# A nanobody against a Flavobacteriales helix-turn-helix protein

How does a binder grip a surface crowded with opposite charges? This site on an HTH (helix-turn-helix) domain-containing protein from Flavobacteriales mixes arginines and glutamates with a few exposed rings, so a side chain that suits one neighbour can repel the next. The structures and binding effects described here all come from computation, not experiment.

Target sequence: MNISKIKHFIHLIEKERTGSPQESATKIGTSERSIYLYVKCIKKELKAPVRYSRFRKTYYFSEPGNLTWEWKKKR

Starting nanobody: QVQLVETGGGLVQPGGSLKLSCAASGSISSSYRLGWYRQAPGKQRELVATMFRGVPRYSEDSVKGRFTISRDNAKNTVYLQMNSLKPEDTAVYYCNAFDVRNEEADYWGQGTQVTVSS

Here is the predicted structure of the unmutated complex.
Amino acid sequence: MNISKIKHFIHLIEKERTGSPQESATKIGTSERSIYLYVKCIKKELKAPVRYSRFRKTYYFSEPGNLTWEWKKKR
Amino acid sequence: QVQLVETGGGLVQPGGSLKLSCAASGSISSSYRLGWYRQAPGKQRELVATMFRGVPRYSEDSVKGRFTISRDNAKNTVYLQMNSLKPEDTAVYYCNAFDVRNEEADYWGQGTQVTVSS
């Protein structure tokens, strides 16, 4: 699983600009199947409430929360 | 039915501030997420901030450090305080009420123009 591509997909979800699964695949530079796998990872492993709205034609987060990818230095 | 009316847009110099207001008419249940979106010329509309059950969320860190979403339940009004404005914040800003339990219930205001230019 390409972490750079999943990060890109997450940023599009946060802005609600993913489009359909097929459009998401095109924007990310991956397959539609990979988009479904990213969604599964986001839900199951990252525990984030991603949903798809066909009326808005975008993935979005249905509940408040944040995903962070920064290594936080501890002293 | 929910109607949304935005006010507070305008022309401002870089580094300036604006406070947008969105007055809602109608009944908004706890399942509604209130939000601010923006659309710059030639670009797709994007989410800026949301308020859901009293919890704010921002679409990116650069916005979070400069923008604050708040709500006055007594006035049925949501606000977007925008500080340290940059030319790239130039857009039409839209208020949105979206029922996360009934995704067909999706209401938008007319938008208010924000222009950041010297």

Numbering runs sequentially along each chain. Each step changes the best nanobody so far, the current lead, and is compared with it.

## CDR3 and the target's arginines

What does N96E+F98W+E104G do in CDR3?

Prediction: Affinity falls, and no reliable complex emerges. In the starting binder, Asn96 hydrogen-bonds to target Arg56, Phe98 packs against Arg56 and Tyr60, and Glu104 rests on Phe55. Any of the three changes could be responsible.

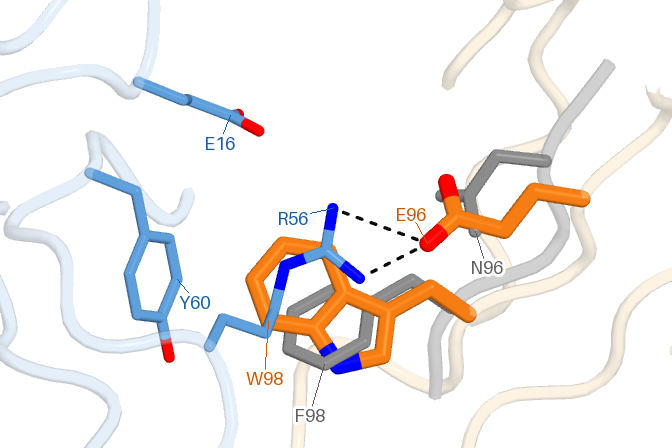
F98W and N96E near target Glu16, Arg56 and Tyr60, with old side chains gray, new ones orange and target residues blue. Dashes in these pictures mark polar contacts in a single prediction; a bond that most other predictions lack is treated as absent in the text.

What about E104R alone?

Prediction: Tighter binding is expected, and this becomes the current lead. Arg104 keeps the packing on target Phe55, possibly because arginine lies well against rings. Yet it nears the like-charged target Arg54, and binder Asn96 loses its hydrogen bond, so the contacts do not explain the gain.

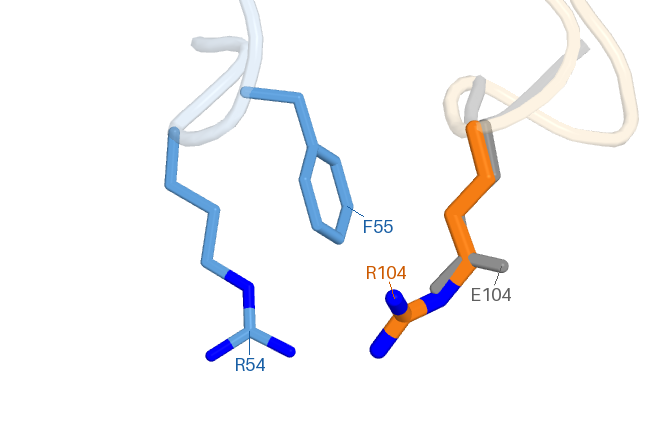
E104R beside target Arg54 and Phe55.

## CDR2 and the Pro64 loop

How does F52N+R57K+F98M, spanning CDR2 and CDR3, fare?

Prediction: It binds far more weakly. Asn52 keeps the packing on target Pro64 and adds a hydrogen bond to the Ser62 backbone, while Met98 keeps Phe98's partners. Lys57, however, loses arginine's salt bridge to target Glu14 and hydrogen bond to the Gly65 backbone. Framework contacts also shift, leaving the cause uncertain.

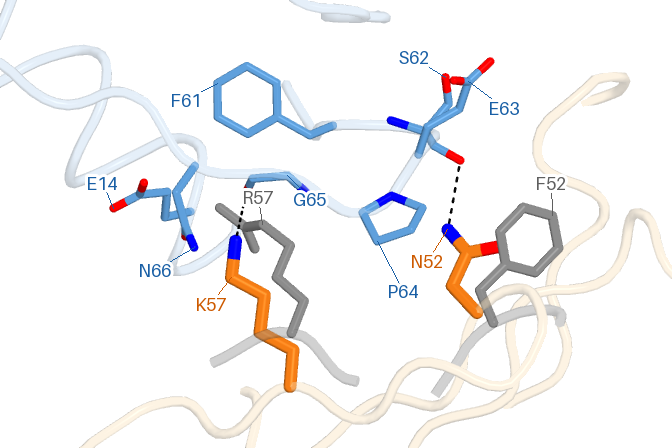
R57K and F52N near target Glu14 and the stretch from Phe61 to Asn66.

What happens with R57F?

Prediction: Affinity falls. The ring packs on target Glu14 and Pro64, which apparently does not repay the loss of arginine's two polar links in this setting.

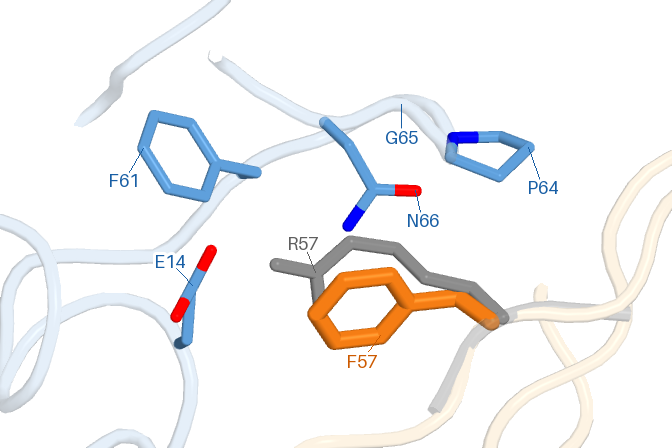
R57F near target Glu14, Pro64 and Gly65.

## Around target Phe55, Arg56 and Tyr60

What follows from S59D+N96H+R104E?

Prediction: Affinity drops sharply, with no trustworthy pose. Binder Ser59 in CDR2 only grazes target Glu14 and Lys15, and Asn96 grazes Arg56. Restoring Glu104 undoes the earlier gain, but may not account for the whole loss.

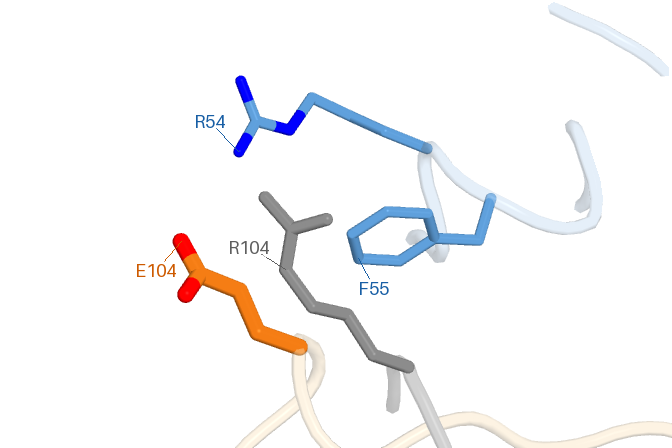
R104E beside target Arg54 and Phe55.

And from S59G+R104W?

Prediction: This is a much poorer binder, with no dependable placement. Tryptophan could in principle stack on target Phe55 where arginine lay, but its effect cannot be separated from the flexibility Gly59 may add.

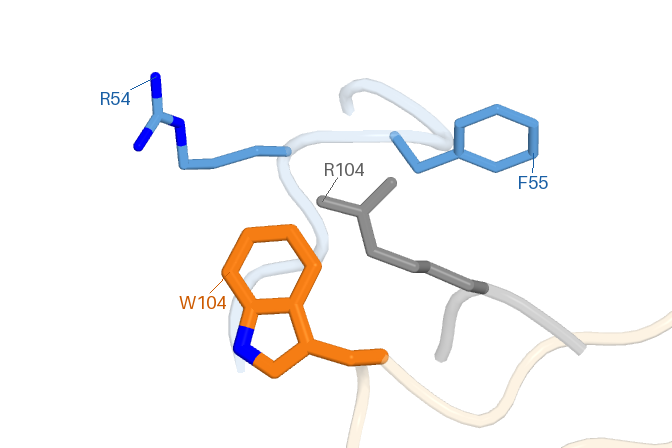
R104W beside target Arg54 and Phe55.

What is the effect of E103M in CDR3?

Prediction: It hurts badly, and the complex becomes uncertain. Glu103 packs on target Ser53 and Tyr60 and hydrogen-bonds to the latter. Methionine has similar length but no carboxylate, suggesting that polar chemistry matters here.

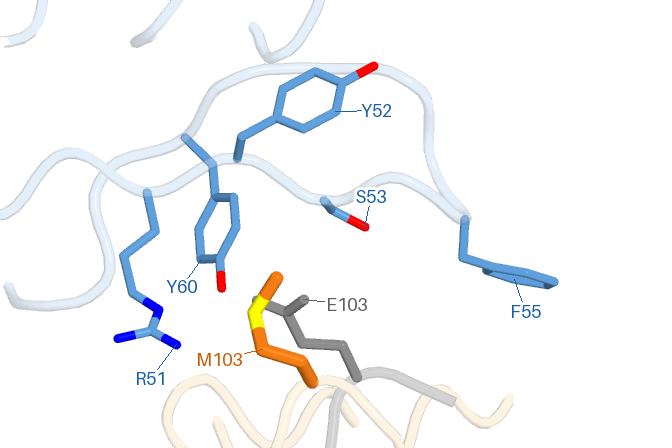
E103M near target Arg51, Ser53, Phe55 and Tyr60.

How does the charge-preserving pair R33K+D106E behave?

Prediction: Binding is far weaker, and the pose is unresolved. Binder Arg33 in CDR1 forms a salt bridge with target Glu16, and Asp106 in CDR3 forms one with Arg56. At least one position probably needs a particular shape as well as a charge.

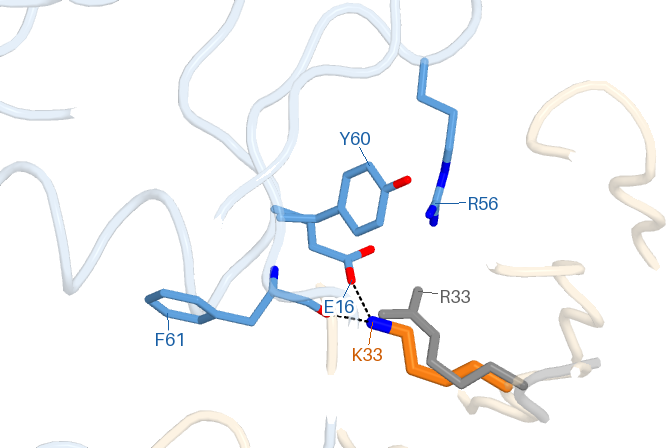
R33K near target Glu16, Arg56 and Tyr60.

What about the hydrophobic pair R33V+E103F?

Prediction: Affinity falls steeply, without a credible docking. Valine cannot pair with target Glu16, and phenylalanine cannot hydrogen-bond to Tyr60. The result agrees with E103M, though either change could contribute.

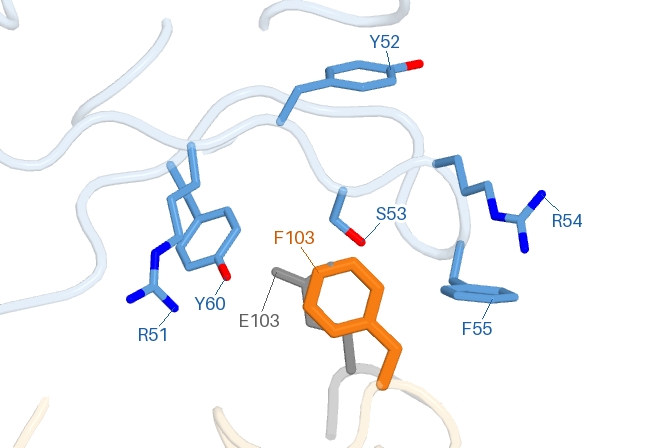
E103F near target Ser53, Phe55 and Tyr60, with the variant laid onto the earlier design's pose.

## The target's Ser53–Phe55 turn and Glu63–Pro64 loop

What does F52L+R57F+E103D do across CDR2 and CDR3?

Prediction: Affinity rises, and all three changes enter the current lead. The shorter Asp103 trades the hydrogen bond to target Tyr60 for bonds to Ser53 and the Arg54 backbone, and packs on Phe55. Leu52 packs on target Glu63 where phenylalanine met Pro64, and Phe57 covers both, giving up arginine's polar links.

Binder Arg53 also gains a salt bridge to target Glu63 and Val100 a backbone bond to Tyr60, while some framework contacts disappear. R57F is unfavorable alone, so its companions either outweigh it or alter its setting.

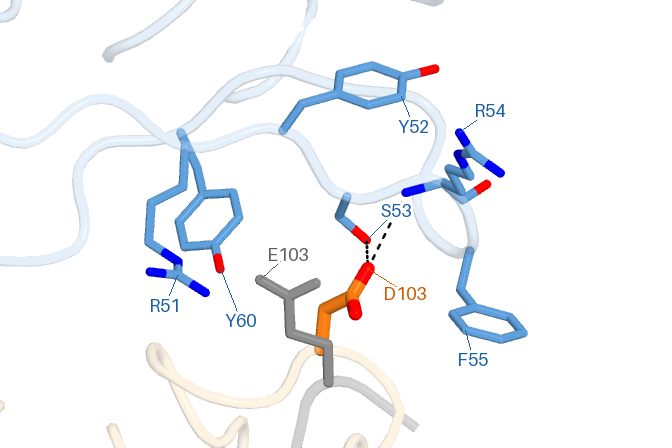
E103D near target Ser53, Arg54, Phe55 and Tyr60.

How does R104D fare on this design?

Prediction: It binds much more weakly, with no settled pose. Aspartate might seem a natural partner for nearby target Arg54, but it may be too short to cover Phe55 as arginine does.

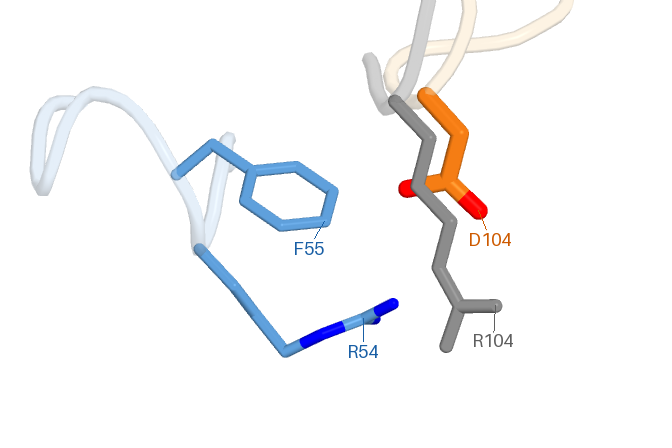
R104D beside target Arg54 and Phe55.

And R104S?

Prediction: Affinity falls a long way, although serine still touches target Phe55. Since the long glutamate also trails arginine, both reach and the guanidinium group may matter at this position.

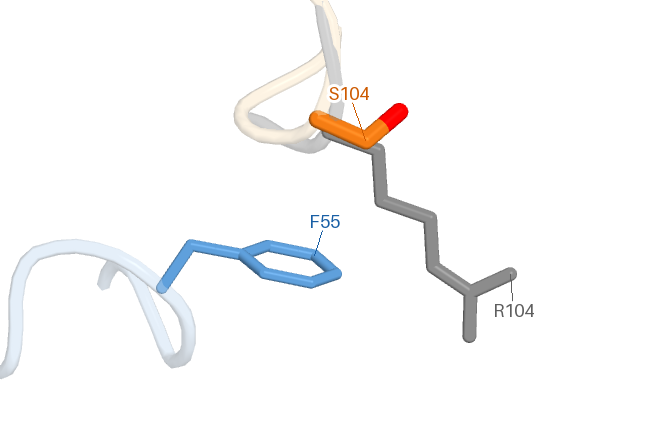
R104S beside target Phe55.

## Contact and flanking positions in the CDRs

What does Y58D do in CDR2?

Prediction: Binding is about the same, and the change is set aside. Tyr58 has no steady target contact, and aspartate merely brushes target Asn66.

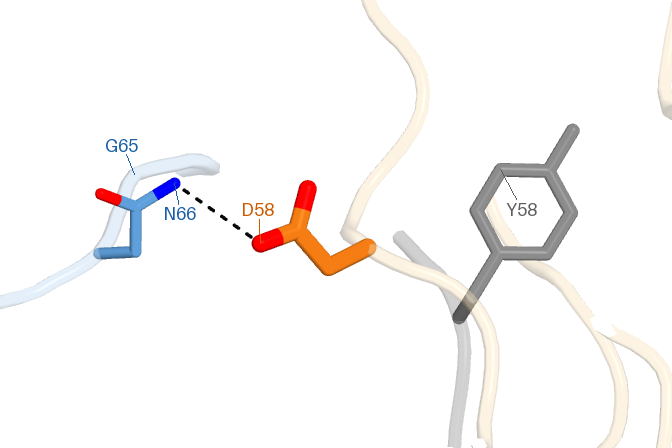
Y58D near target Gly65 and Asn66.

What about V100A in CDR3?

Prediction: It hurts greatly. Ala100 retains the backbone bond to target Tyr60 and packing on Ser62, but loses the backbone bond to Arg51. Binder Phe57 also leaves target Pro64, and Arg104 leaves Phe55. Valine's branched side chain may hold the loop in register.

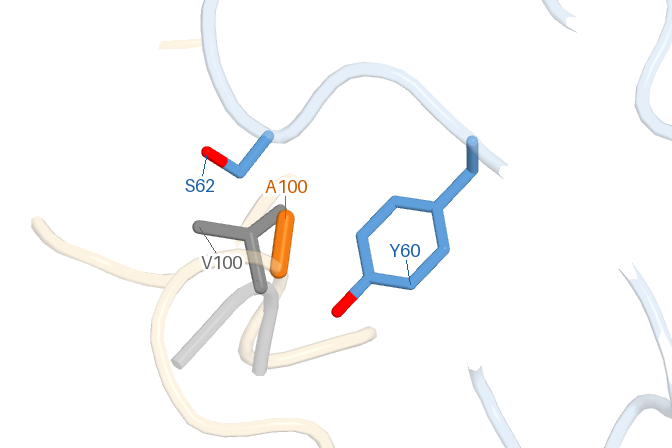
V100A near target Tyr60 and Ser62.

How does L34M+Y58D, in CDR1 and CDR2, compare?

Prediction: Affinity is essentially unchanged, and the current lead stays. Neither leucine nor methionine at 34 steadily touches the target. Asp58 nears the like-charged target Glu14, and binder Glu60 loses its salt bridge to Lys15, at no evident net cost.

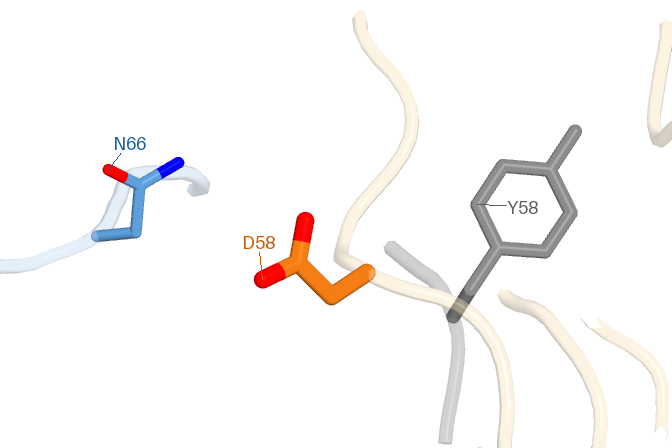
Y58D near target Asn66.

What follows from R53E+R101Y+D106E?

Prediction: The result is a far poorer binder. Glu53 packs on target Pro64 but forfeits the salt bridge to Glu63, and Tyr101 loses the backbone bond to Arg51. Glu106 still pairs with target Arg56, though binder Asn96 no longer bonds to it. New packing elsewhere does not compensate, and no single change can be blamed.

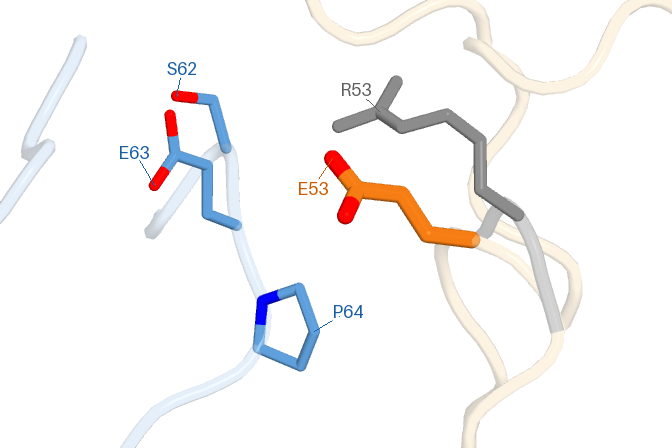
R53E near target Ser62, Glu63 and Pro64.

What does A105L do in CDR3?

Prediction: Binding holds about level, so the change is not kept. Neither side chain steadily contacts the target, although binder Phe57 loses its packing on target Pro64.

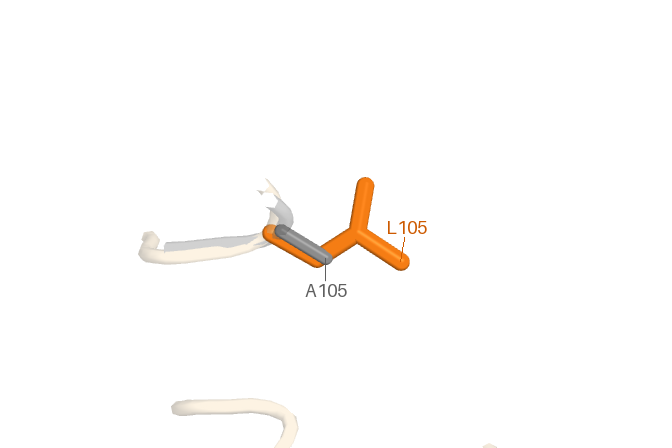
A105L, with no target residue close enough to be drawn.

What happens with Y58D+A105L?

Prediction: The pair binds more tightly and becomes the current lead, although each change is neutral alone. Asp58 only skims target Gly65 and Asn66, Leu105 makes no steady contact, and binder Glu60 loses its salt bridge to Lys15. The contacts leave this gain unexplained.

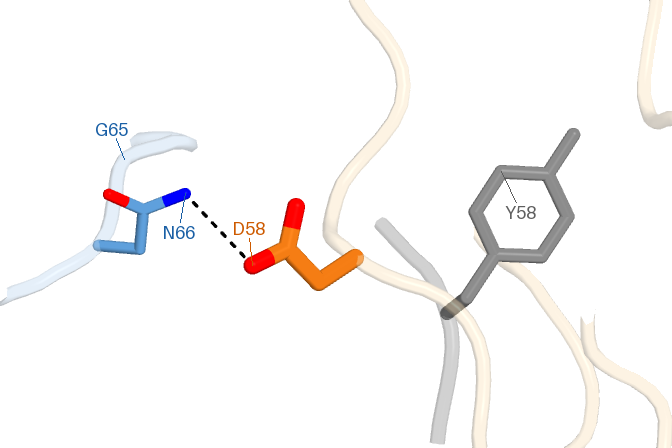
Y58D near target Gly65 and Asn66.

How does L52V+F98Y+R101Q fare?

Prediction: Affinity falls sharply, and no convincing complex forms. Valine shortens the side chain that covers target Glu63 and Pro64, tyrosine adds a hydroxyl to the ring lying against Arg56 and Tyr60, and glutamine replaces a residue whose backbone bonds to Arg51. Their separate effects are unknown.

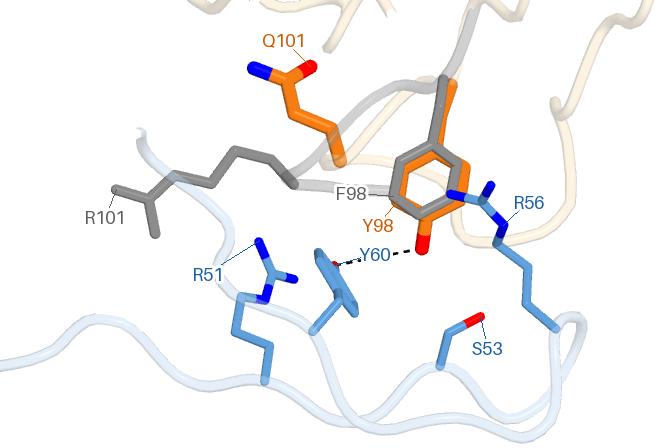
F98Y and R101Q near target Arg51, Ser53, Arg56 and Tyr60.

## What this target wants from a binder

The best design carries F52L+R57F+Y58D+E103D+E104R+A105L. It is predicted to bind far more tightly than the start, with a confidently modelled interface.

Final nanobody: QVQLVETGGGLVQPGGSLKLSCAASGSISSSYRLGWYRQAPGKQRELVATMLRGVPFDSEDSVKGRFTISRDNAKNTVYLQMNSLKPEDTAVYYCNAFDVRNDRLDYWGQGTQVTVSS

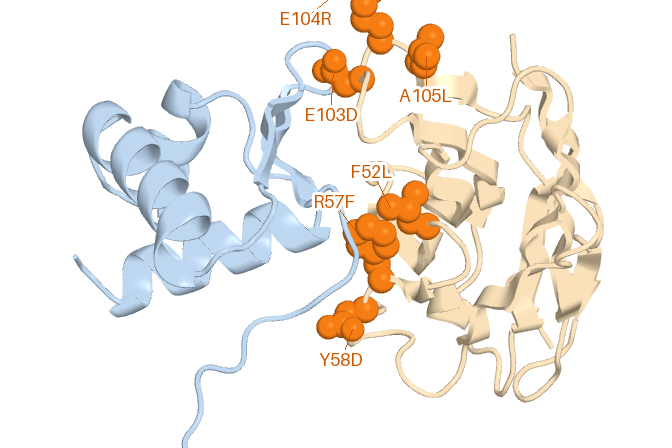
The final complex, with the target pale blue, the binder pale orange and side chains that differ from the start as orange spheres.

The predictions favor a CDR3 with branched Val100, whose backbone bonds to target Arg51 and Tyr60, a carboxylate at 103, with aspartate reaching Ser53 and the Arg54 backbone, and Arg104 against Phe55. Single changes give the clearest evidence at these three positions.

The favored design also surrounds target Arg56 with binder Tyr37, Asn96, Phe98 and Asp106, and pairs binder Arg33 with target Glu16 and binder Arg53 with target Glu63. Hydrophobic Leu52, Val55 and Phe57 cover target Pro64, while framework Gln44 and Arg45 hydrogen-bond to Arg17. These roles rest on modelled contacts and mostly on grouped changes. Asp58 and Leu105 are expected to help only together.

The predictions argue against shrinking Val100, making 103 hydrophobic, or putting a small or acidic residue at 104. They also caution against choosing by charge alone, since Arg104 is favored even beside a target arginine.